# Nanobody substitutions against an anti-sigma factor antagonist

The target was an anti-sigma factor antagonist from Streptosporangiaceae: MDPLHLTTSHRDGTVTVAVSGELDIATTELLRSHLLTLLREACGAPQASMIIEVSRLSFIDAAGLGILISVYNHAQRQHTPLRIAGVPPAMRRLLRITGLDGRLA

The starting nanobody, numbered sequentially along its chain, was: QVQLVESGGGLVQPGGSLRLSCAASGFTVSTSFMTWVRQAPGKGPEWIAVIFGDYPEDRTDSTKGRFTISRDNAKNTLYLQMTSLKPEDTALYYCAKVGPVGADDLREYRGPGTQVTVSS

Predicted structure:
């Protein structure tokens, strides 16, 4: 079992959250809470943006992807650019099959 | 073992409605990536709807809001409500489970399908 681990860094108005380990129904709220807090801190800042870096993500299920989409939609509503970077090949195929590759990648 | 069984297809007149069911066993539908796919003879598969977690998502403009994906978690069952059916909707409809992504690579499971025929 590879526990979920988050590393947050700030550079020039961009906050990057590196996500490693397993993102599933048991761990999704930890990630959701962290990302929404960072989005609240960025609200109203025209230079703010967010990157969710997932190159070390070892497992993701439907609950995990759902949280990423929910946070992405929240960022869109507050006009904070958000992108997901470092998408592993198997996850990219999942995004393609589900029709989300143009939105999240 | 993962198993998916579709039902509810049949012959229907243009403008009619059908509700397809996909009974699942061996896994939990509510935490899985679930899709409805259709395939007409001589054509490639068309992914028409997806649902995962609490997020239903329509995939195709060809159904233009006529089809609605849903699930019943207590019955571990996926549904496709189809309305205003057209002859172009004639196809084999099947449900599929995709994922998760992990150590065992991406896997896809599908049922045998249920035939929908829209004809006068």
């Amino acid at each position: 079992m590879d526990p979920l681990h988050l590393t947050t860094s700030h550079r020039d108005g961009t906050v990057t959250v590196a996500v490693s380990g397993e993102l599933d129904i048991a761990t999704t709220e930890l990630l959701r809470s962290h990302l929404l807090t960072l989005l609240r801190e960025a609200c109203g800042a025209p230079q703010a943006s967010m990157i969710i870096e997932v190159s070390r993500l070892s497992f993701i299920d439907a609950a995990g992807l759902g949280i990423l989409i929910s946070v992405y939609n929240h960022a869109q509503r507050q006009h904070t650019p958000l992108r997901i970077a470092g998408v592993p090949p198997a996850m990219r195929r999942l995004l393609r099959i589900t029709g989300l590759d143009g939105r999240l990648a | 073992q993962v198993q998916l069984v579709e039902s509810g297809g049949g012959l229907v007149q243009p403008g009619g409605s059908l509700r397809l069911s996909c009974a699942a066993s061996g896994f939990t539908v509510s935490t899985s990536f679930m899709t409805w796919v259709r395939q007409a003879p001589g054509k490639g598969p068309e992914w028409i709807a997806v649902i995962f977690g609490d997020y239903p998502e329509d995939r195709t403009d060809s159904t233009k809001g006529r089809f609605t994906i849903s699930r019943d978690n207590a019955k571990n069952t996926l549904y496709l409500q189809m309305t205003s059916l057209k002859p172009e909707d004639t196809a084999l409809y099947y449900c599929a489970k995709v994922g998760p992504v992990g150590a065992d690579d991406l896997r896809e499971y599908r049922g045998p399908g249920t035939q929908v025929t829209v004809s006068s």

All structures and binding effects described here were predicted by computer, and none was measured.

## G53→F, R59→K and A103→F

We begin with the starting nanobody as our reference. Its R59 hydrogen-bonded to the backbone of target I97 and lay against T98 and G99, while its G53 and A103 grazed target A62 and S58, respectively. The mutant carrying G53→F, R59→K and A103→F was expected to be a weaker binder. It could not be placed reliably on the target, so the cause stayed open.

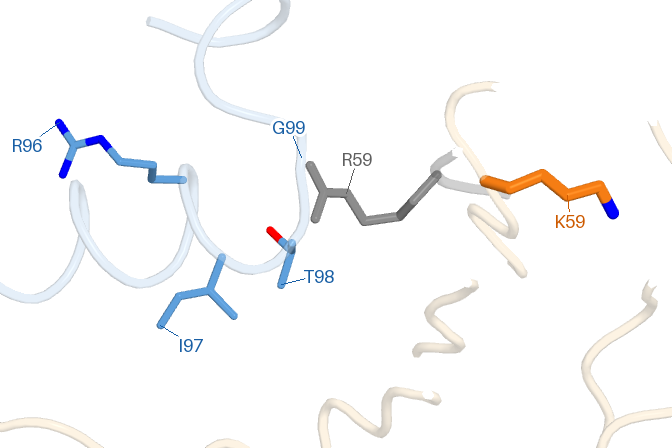
R59→K overlaid on the reference pose, with the old side chain gray, the new one orange and target R96 to G99 blue. In every panel, a dashed line is a polar contact in that particular model; the text follows the consensus of the predictions, so the two can differ.

## F33→I and V98→P

F33→I removed a ring touching target D61, A62, L65 and L94, and V98→P replaced a valine against target L94 and I97. Weaker binding was expected, and no dependable complex emerged. Proline may have distorted the nanobody's CDR3 loop, but neither substitution was tested alone.

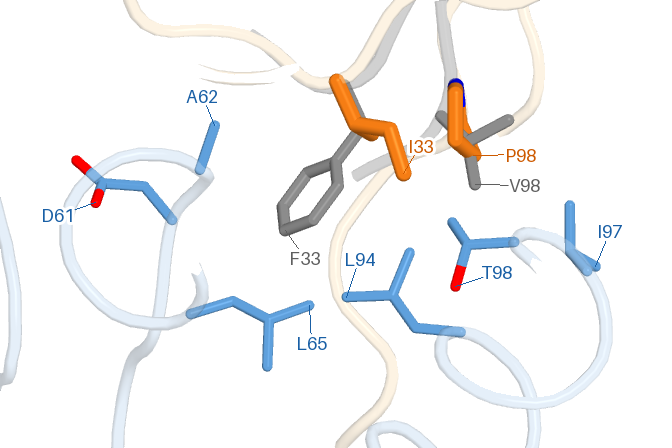
F33→I and V98→P overlaid on the reference pose, near target A62, L65, L94 and I97.

## T31→W, S32→W and P100→T

T31→W and S32→W enlarged residues that brushed the target around A62, while P100→T replaced a proline resting on target F59 and D61. This mutant was expected to bind more weakly. Its placement was uncertain, leaving crowding and lost loop rigidity as guesses.

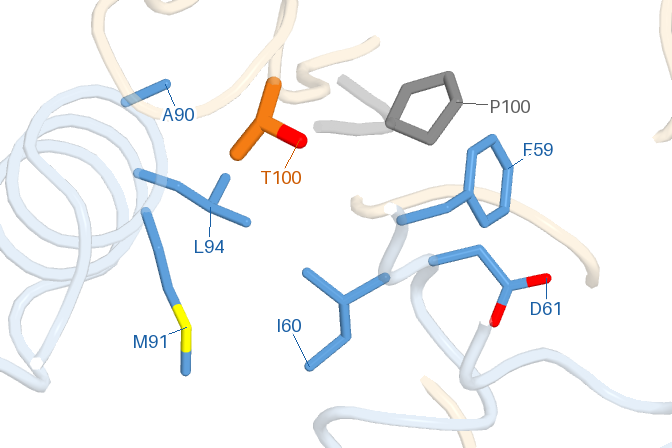
P100→T overlaid on the reference pose, beside target F59, I60 and D61.

## F33→Y, E57→D and V101→I

F33→Y added a hydroxyl to the ring beside target L65, and E57→D shortened the salt-bridge partner of target R103. V101→I enlarged a residue that sat among target I60, A90, M91 and L94, bonded backbone to backbone with I60. Together they were expected to make a weaker binder. Although each was chemically conservative, no trustworthy pose remained to explain the loss.

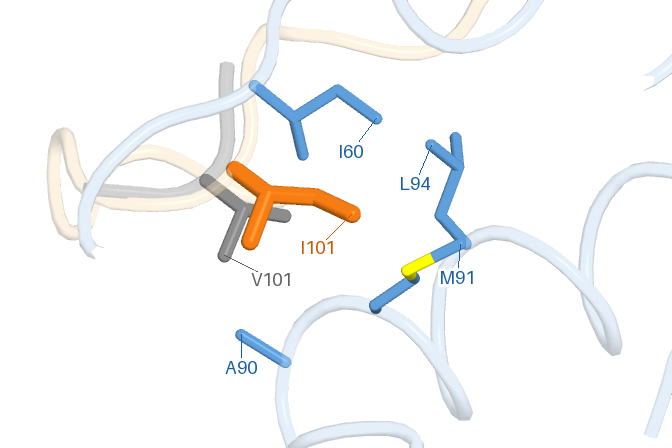
V101→I among target I60, A90, M91 and L94.

## F52→T, G53→F and E108→A

F52→T took a ring away from target A62, G66, I69 and L100. With it came G53→F, beside target A62, and E108→A, at a position without a steady partner. The expectation was weaker binding, with the arrangement unresolved. Lost hydrophobic packing was one possible cause.

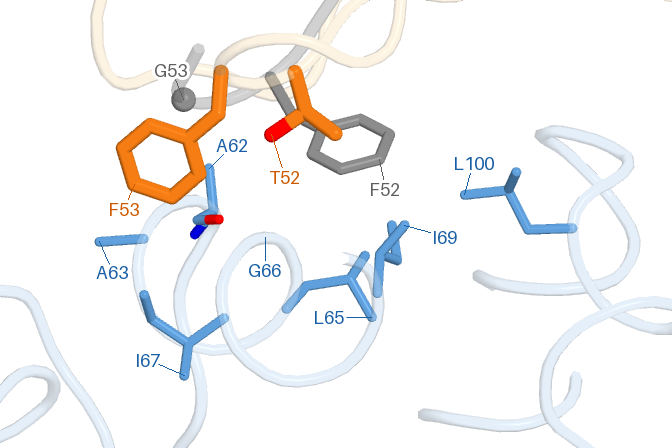
F52→T and G53→F near target A62, G66, I69 and L100.

## F33→H and Y55→T

F33→H changed the ring against target L65 and L94, and Y55→T removed the one against target G66 and S70. The pair was expected to weaken binding. No reliable structure showed why, though both substitutions reduced nonpolar surface.

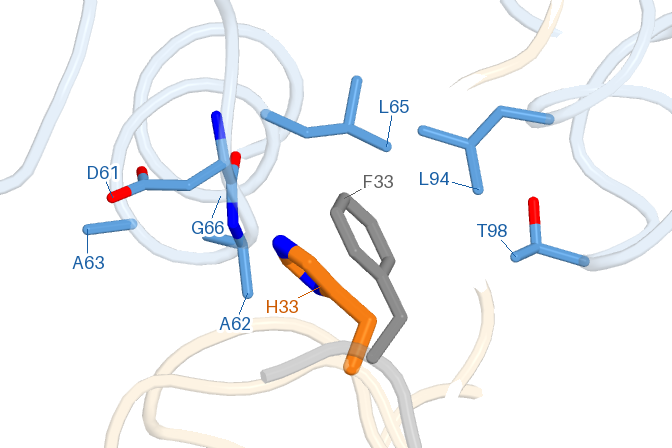
F33→H overlaid on the reference pose, near target D61, A62, L65 and L94.

## R59→T and E108→D

R59→T shortened the side chain reaching the backbone of target I97, while E108→D changed a residue with no lasting contact. The result was expected to be a weaker binder, and its position was unclear. Threonine probably lacked the reach for arginine's hydrogen bond.

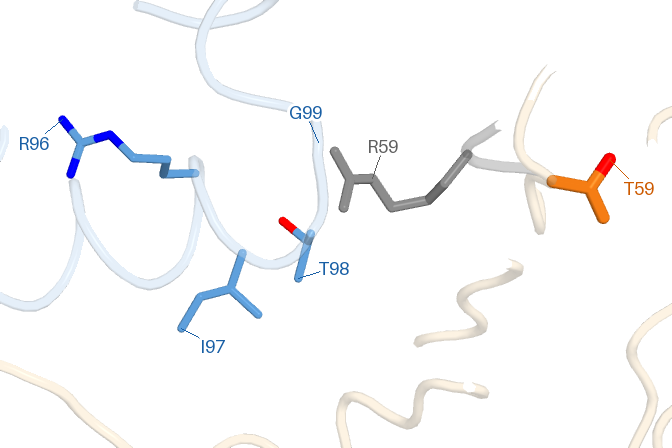
R59→T overlaid on the reference pose, beside target R96 to G99.

## S32→I, V98→L and V101→L

S32→I added bulk near target A62, V98→L against target L94 and I97, and V101→L in the pocket around target I60. Binding was expected to weaken. The larger side chains may have fitted poorly, but there was no convincing pose in which to check.

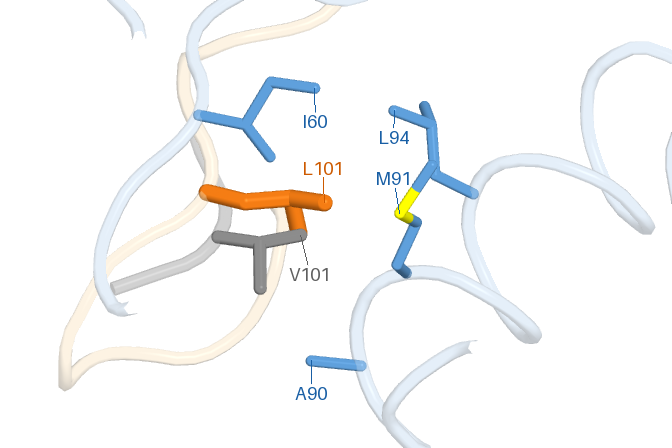
V101→L among target I60, A90, M91 and L94.

## L106→Y

L106→Y replaced a leucine lying against target R93 and L94. On its own, it was expected to give a weaker binder, with no well-defined complex. The site may have suited a compact aliphatic group better than a large ring with a polar tip.

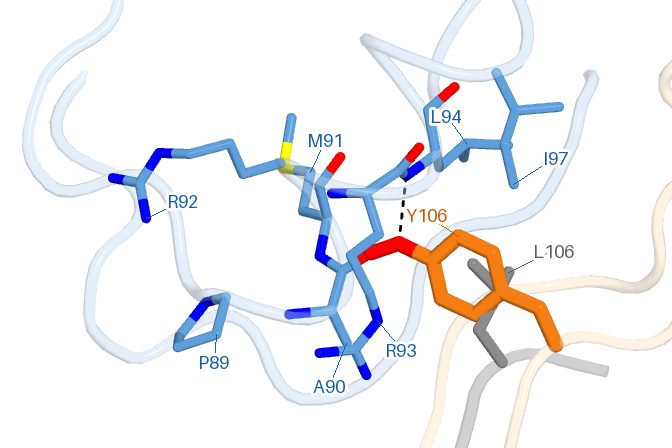
L106→Y beside target A90, R93 and L94.

## G102→R

Still on the starting nanobody, G102→R put a long, positive side chain where glycine had only skimmed target S58 and F59. This mutant was expected to be a far stronger binder, and it became the reference.

The arginine formed a salt bridge with target E22 and leaned on F59. Elsewhere, nanobody A103 gained a backbone hydrogen bond with target S58, and nanobody R59 bonded to the backbone of target R96, although nanobody F52 left target A62. Arginine likely suited this spot because its charged tip could reach the acid while its hydrocarbon stem could cover an aromatic neighbour.

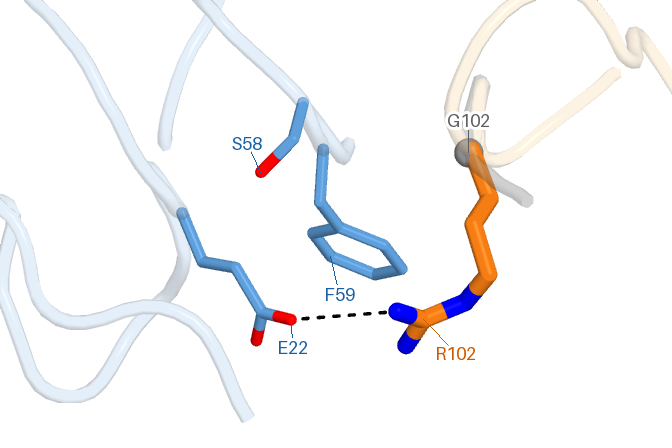
G102→R with target E22, S58 and F59.

## F33→I and Y55→F

In this reference, nanobody F33 touched target D61, A62, L65, L94 and T98, and nanobody Y55 touched target I69. With F33→I and Y55→F, stronger binding was expected, so both were carried forward.

The isoleucine kept only target A62 and L94, and the new phenylalanine had no stable partner, so the contacts did not explain the gain. Recall that F33→I had also appeared in a mutant predicted to be weaker, with V98→P and without G102→R. The company a substitution kept seemed to matter.

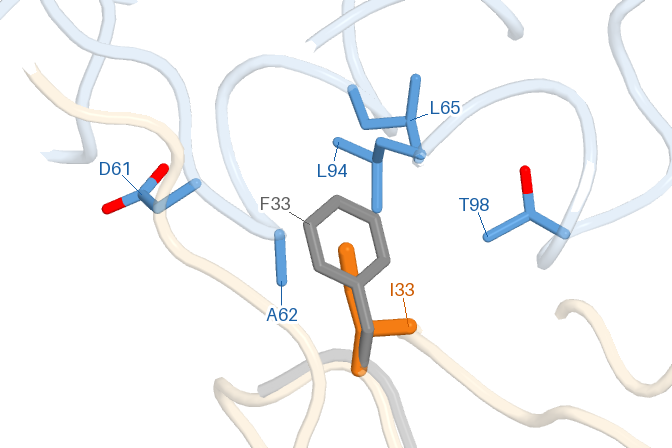
F33→I near target D61, A62, L65, L94 and T98.

## F55→Y, P56→V and A103→G

F55→Y and P56→V changed residues with no consistent hold on the target, while A103→G trimmed one bonded to the backbone of target S58. The combination was expected to be a stronger binder and took over as the reference.

The restored tyrosine met target I69 and L100 and hydrogen-bonded to the backbone of T98. The valine found no steady partner, the glycine kept the bond to target S58, and nanobody D104 lost a hydrogen bond to the backbone of target A90. Perhaps removing proline let the neighbouring tyrosine settle differently, but no single substitution could be credited.

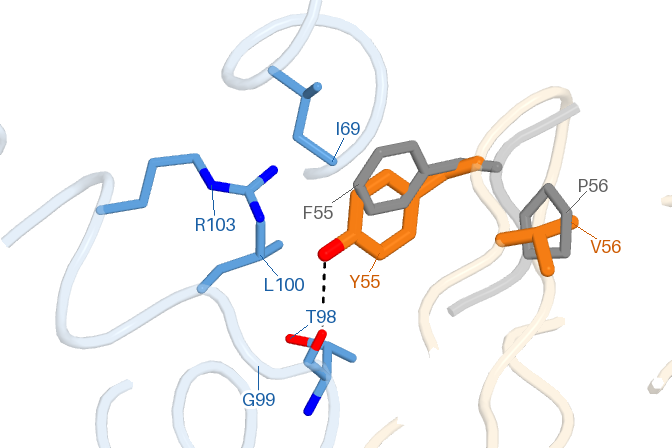
F55→Y and P56→V near target I69, T98, L100 and R103.

## R59→Y

R59→Y replaced an arginine that now bonded to the backbones of target R96 and I97 and lay along T98 and G99. A weaker binder was expected. The tyrosine made no lasting contact, nanobody W47 lost target I97, and nanobody Y55 lost its bond to target T98. Nanobody F52 also shifted from target T98 toward A62 and G66. A ring apparently could not stand in for arginine's long, hydrogen-donating side chain.

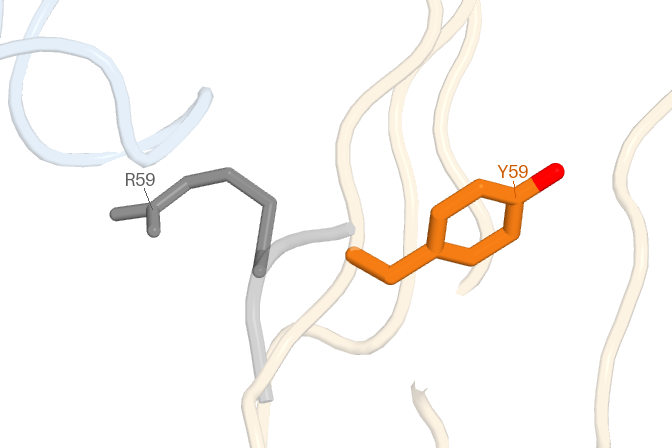
R59→Y with the reference nanobody overlaid on the new pose and no target residue close enough to draw.

## R59→S

R59→S put a small polar group in place of the same arginine along target R96 to G99. It too was expected to bind more weakly, and serine held no steady contact. With nothing lost elsewhere, this pointed to arginine's own interactions, consistent with the earlier lysine and threonine mutants.

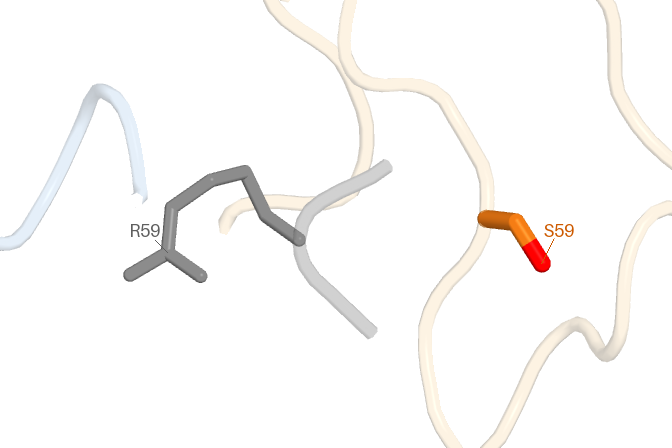
R59→S with the reference nanobody overlaid on the new pose and no target residue within drawing range.

## D58→N and V98→I

D58→N neutralized a residue without a regular target partner, and V98→I enlarged one touching target I97. Expected binding was about the same, so the reference stood. The asparagine remained unengaged and the isoleucine kept the contact, suggesting room for an extra methyl group but little reward.

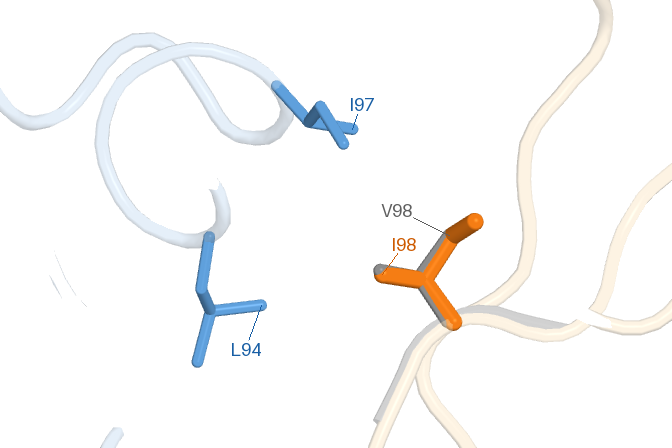
V98→I beside target L94 and I97.

## T31→G

T31→G removed a side chain in glancing contact with target A62. The mutant was expected to be a comparable binder and was not kept. Glycine made the same faint contact, so the threonine side chain had probably contributed little.

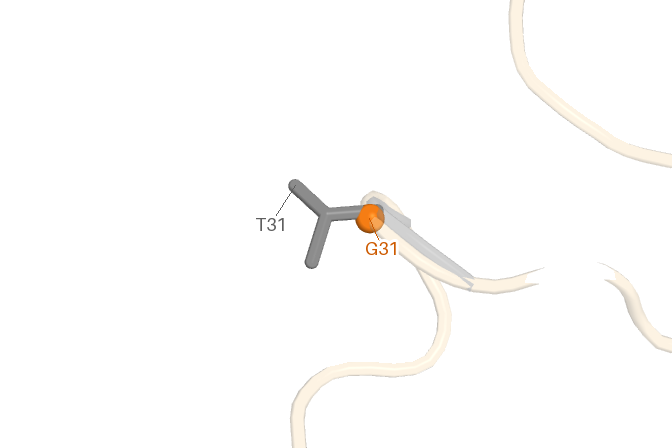
T31→G, with no target residue near enough to draw.

## F52→L and G99→P

F52→L replaced the ring against target L65, I69 and T98, while G99→P constrained a position with no persistent contact. This pair was expected to yield a weaker binder.

The leucine touched target A62 and L65, while nanobody I33, R59 and V98 lost their packing against target L94, T98 and I97, respectively. Either the smaller side chain or the stiffer loop could have loosened the fit.

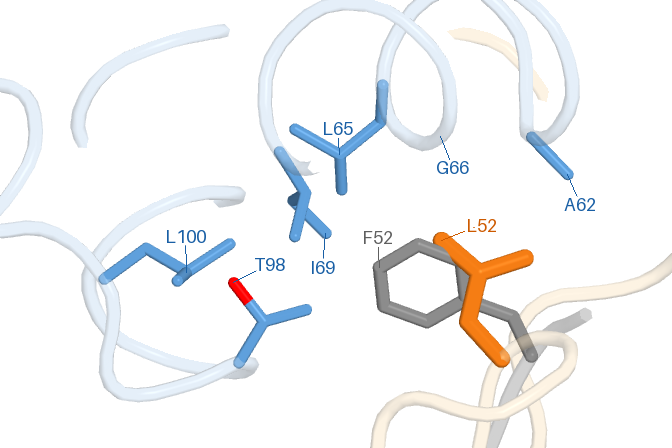
F52→L near target A62, L65, I69 and T98.

## What this target wanted from a binder

The best design in the series differed from the start by F33→I, P56→V, G102→R and A103→G, and was expected to be a far stronger binder, with a confidently modelled interface. Its sequence was: QVQLVESGGGLVQPGGSLRLSCAASGFTVSTSIMTWVRQAPGKGPEWIAVIFGDYVEDRTDSTKGRFTISRDNAKNTLYLQMTSLKPEDTALYYCAKVGPVRGDDLREYRGPGTQVTVSS

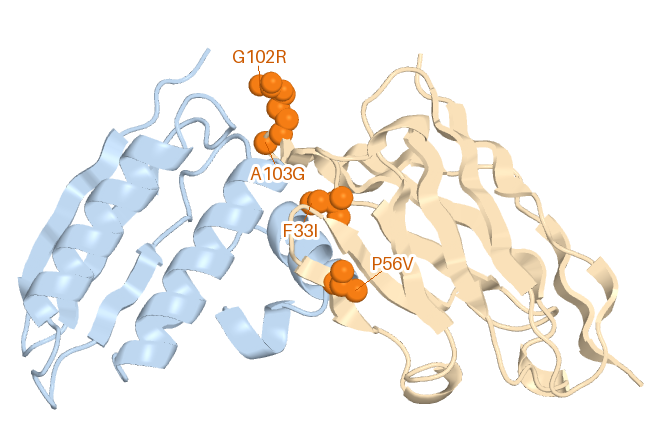
The final complex, with the target pale blue, the nanobody pale orange and side chains differing from the start as orange spheres.

The predictions most clearly favored arginine at nanobody position 102, reaching target E22 and F59, and at position 59, bonding to the backbone of target R96 and I97. The favored design also paired its V101 and G103 backbones with target I60 and S58, and its acidic E57 and E108 with target R103 and R93.

For packing, the predictions favored aliphatic side chains at nanobody positions 33, 98, 101 and 106, around target L94 and I97. They also retained the nanobody's aromatic F52 and Y55 against target I69, and its P100 against target F59.

They argued against replacing nanobody R59 or putting tyrosine at 106. More tentatively, because these substitutions came in groups, they disfavored proline at nanobody position 98 or 99, losing the ring at 52, and added bulk at 31, 32, 53 or 101.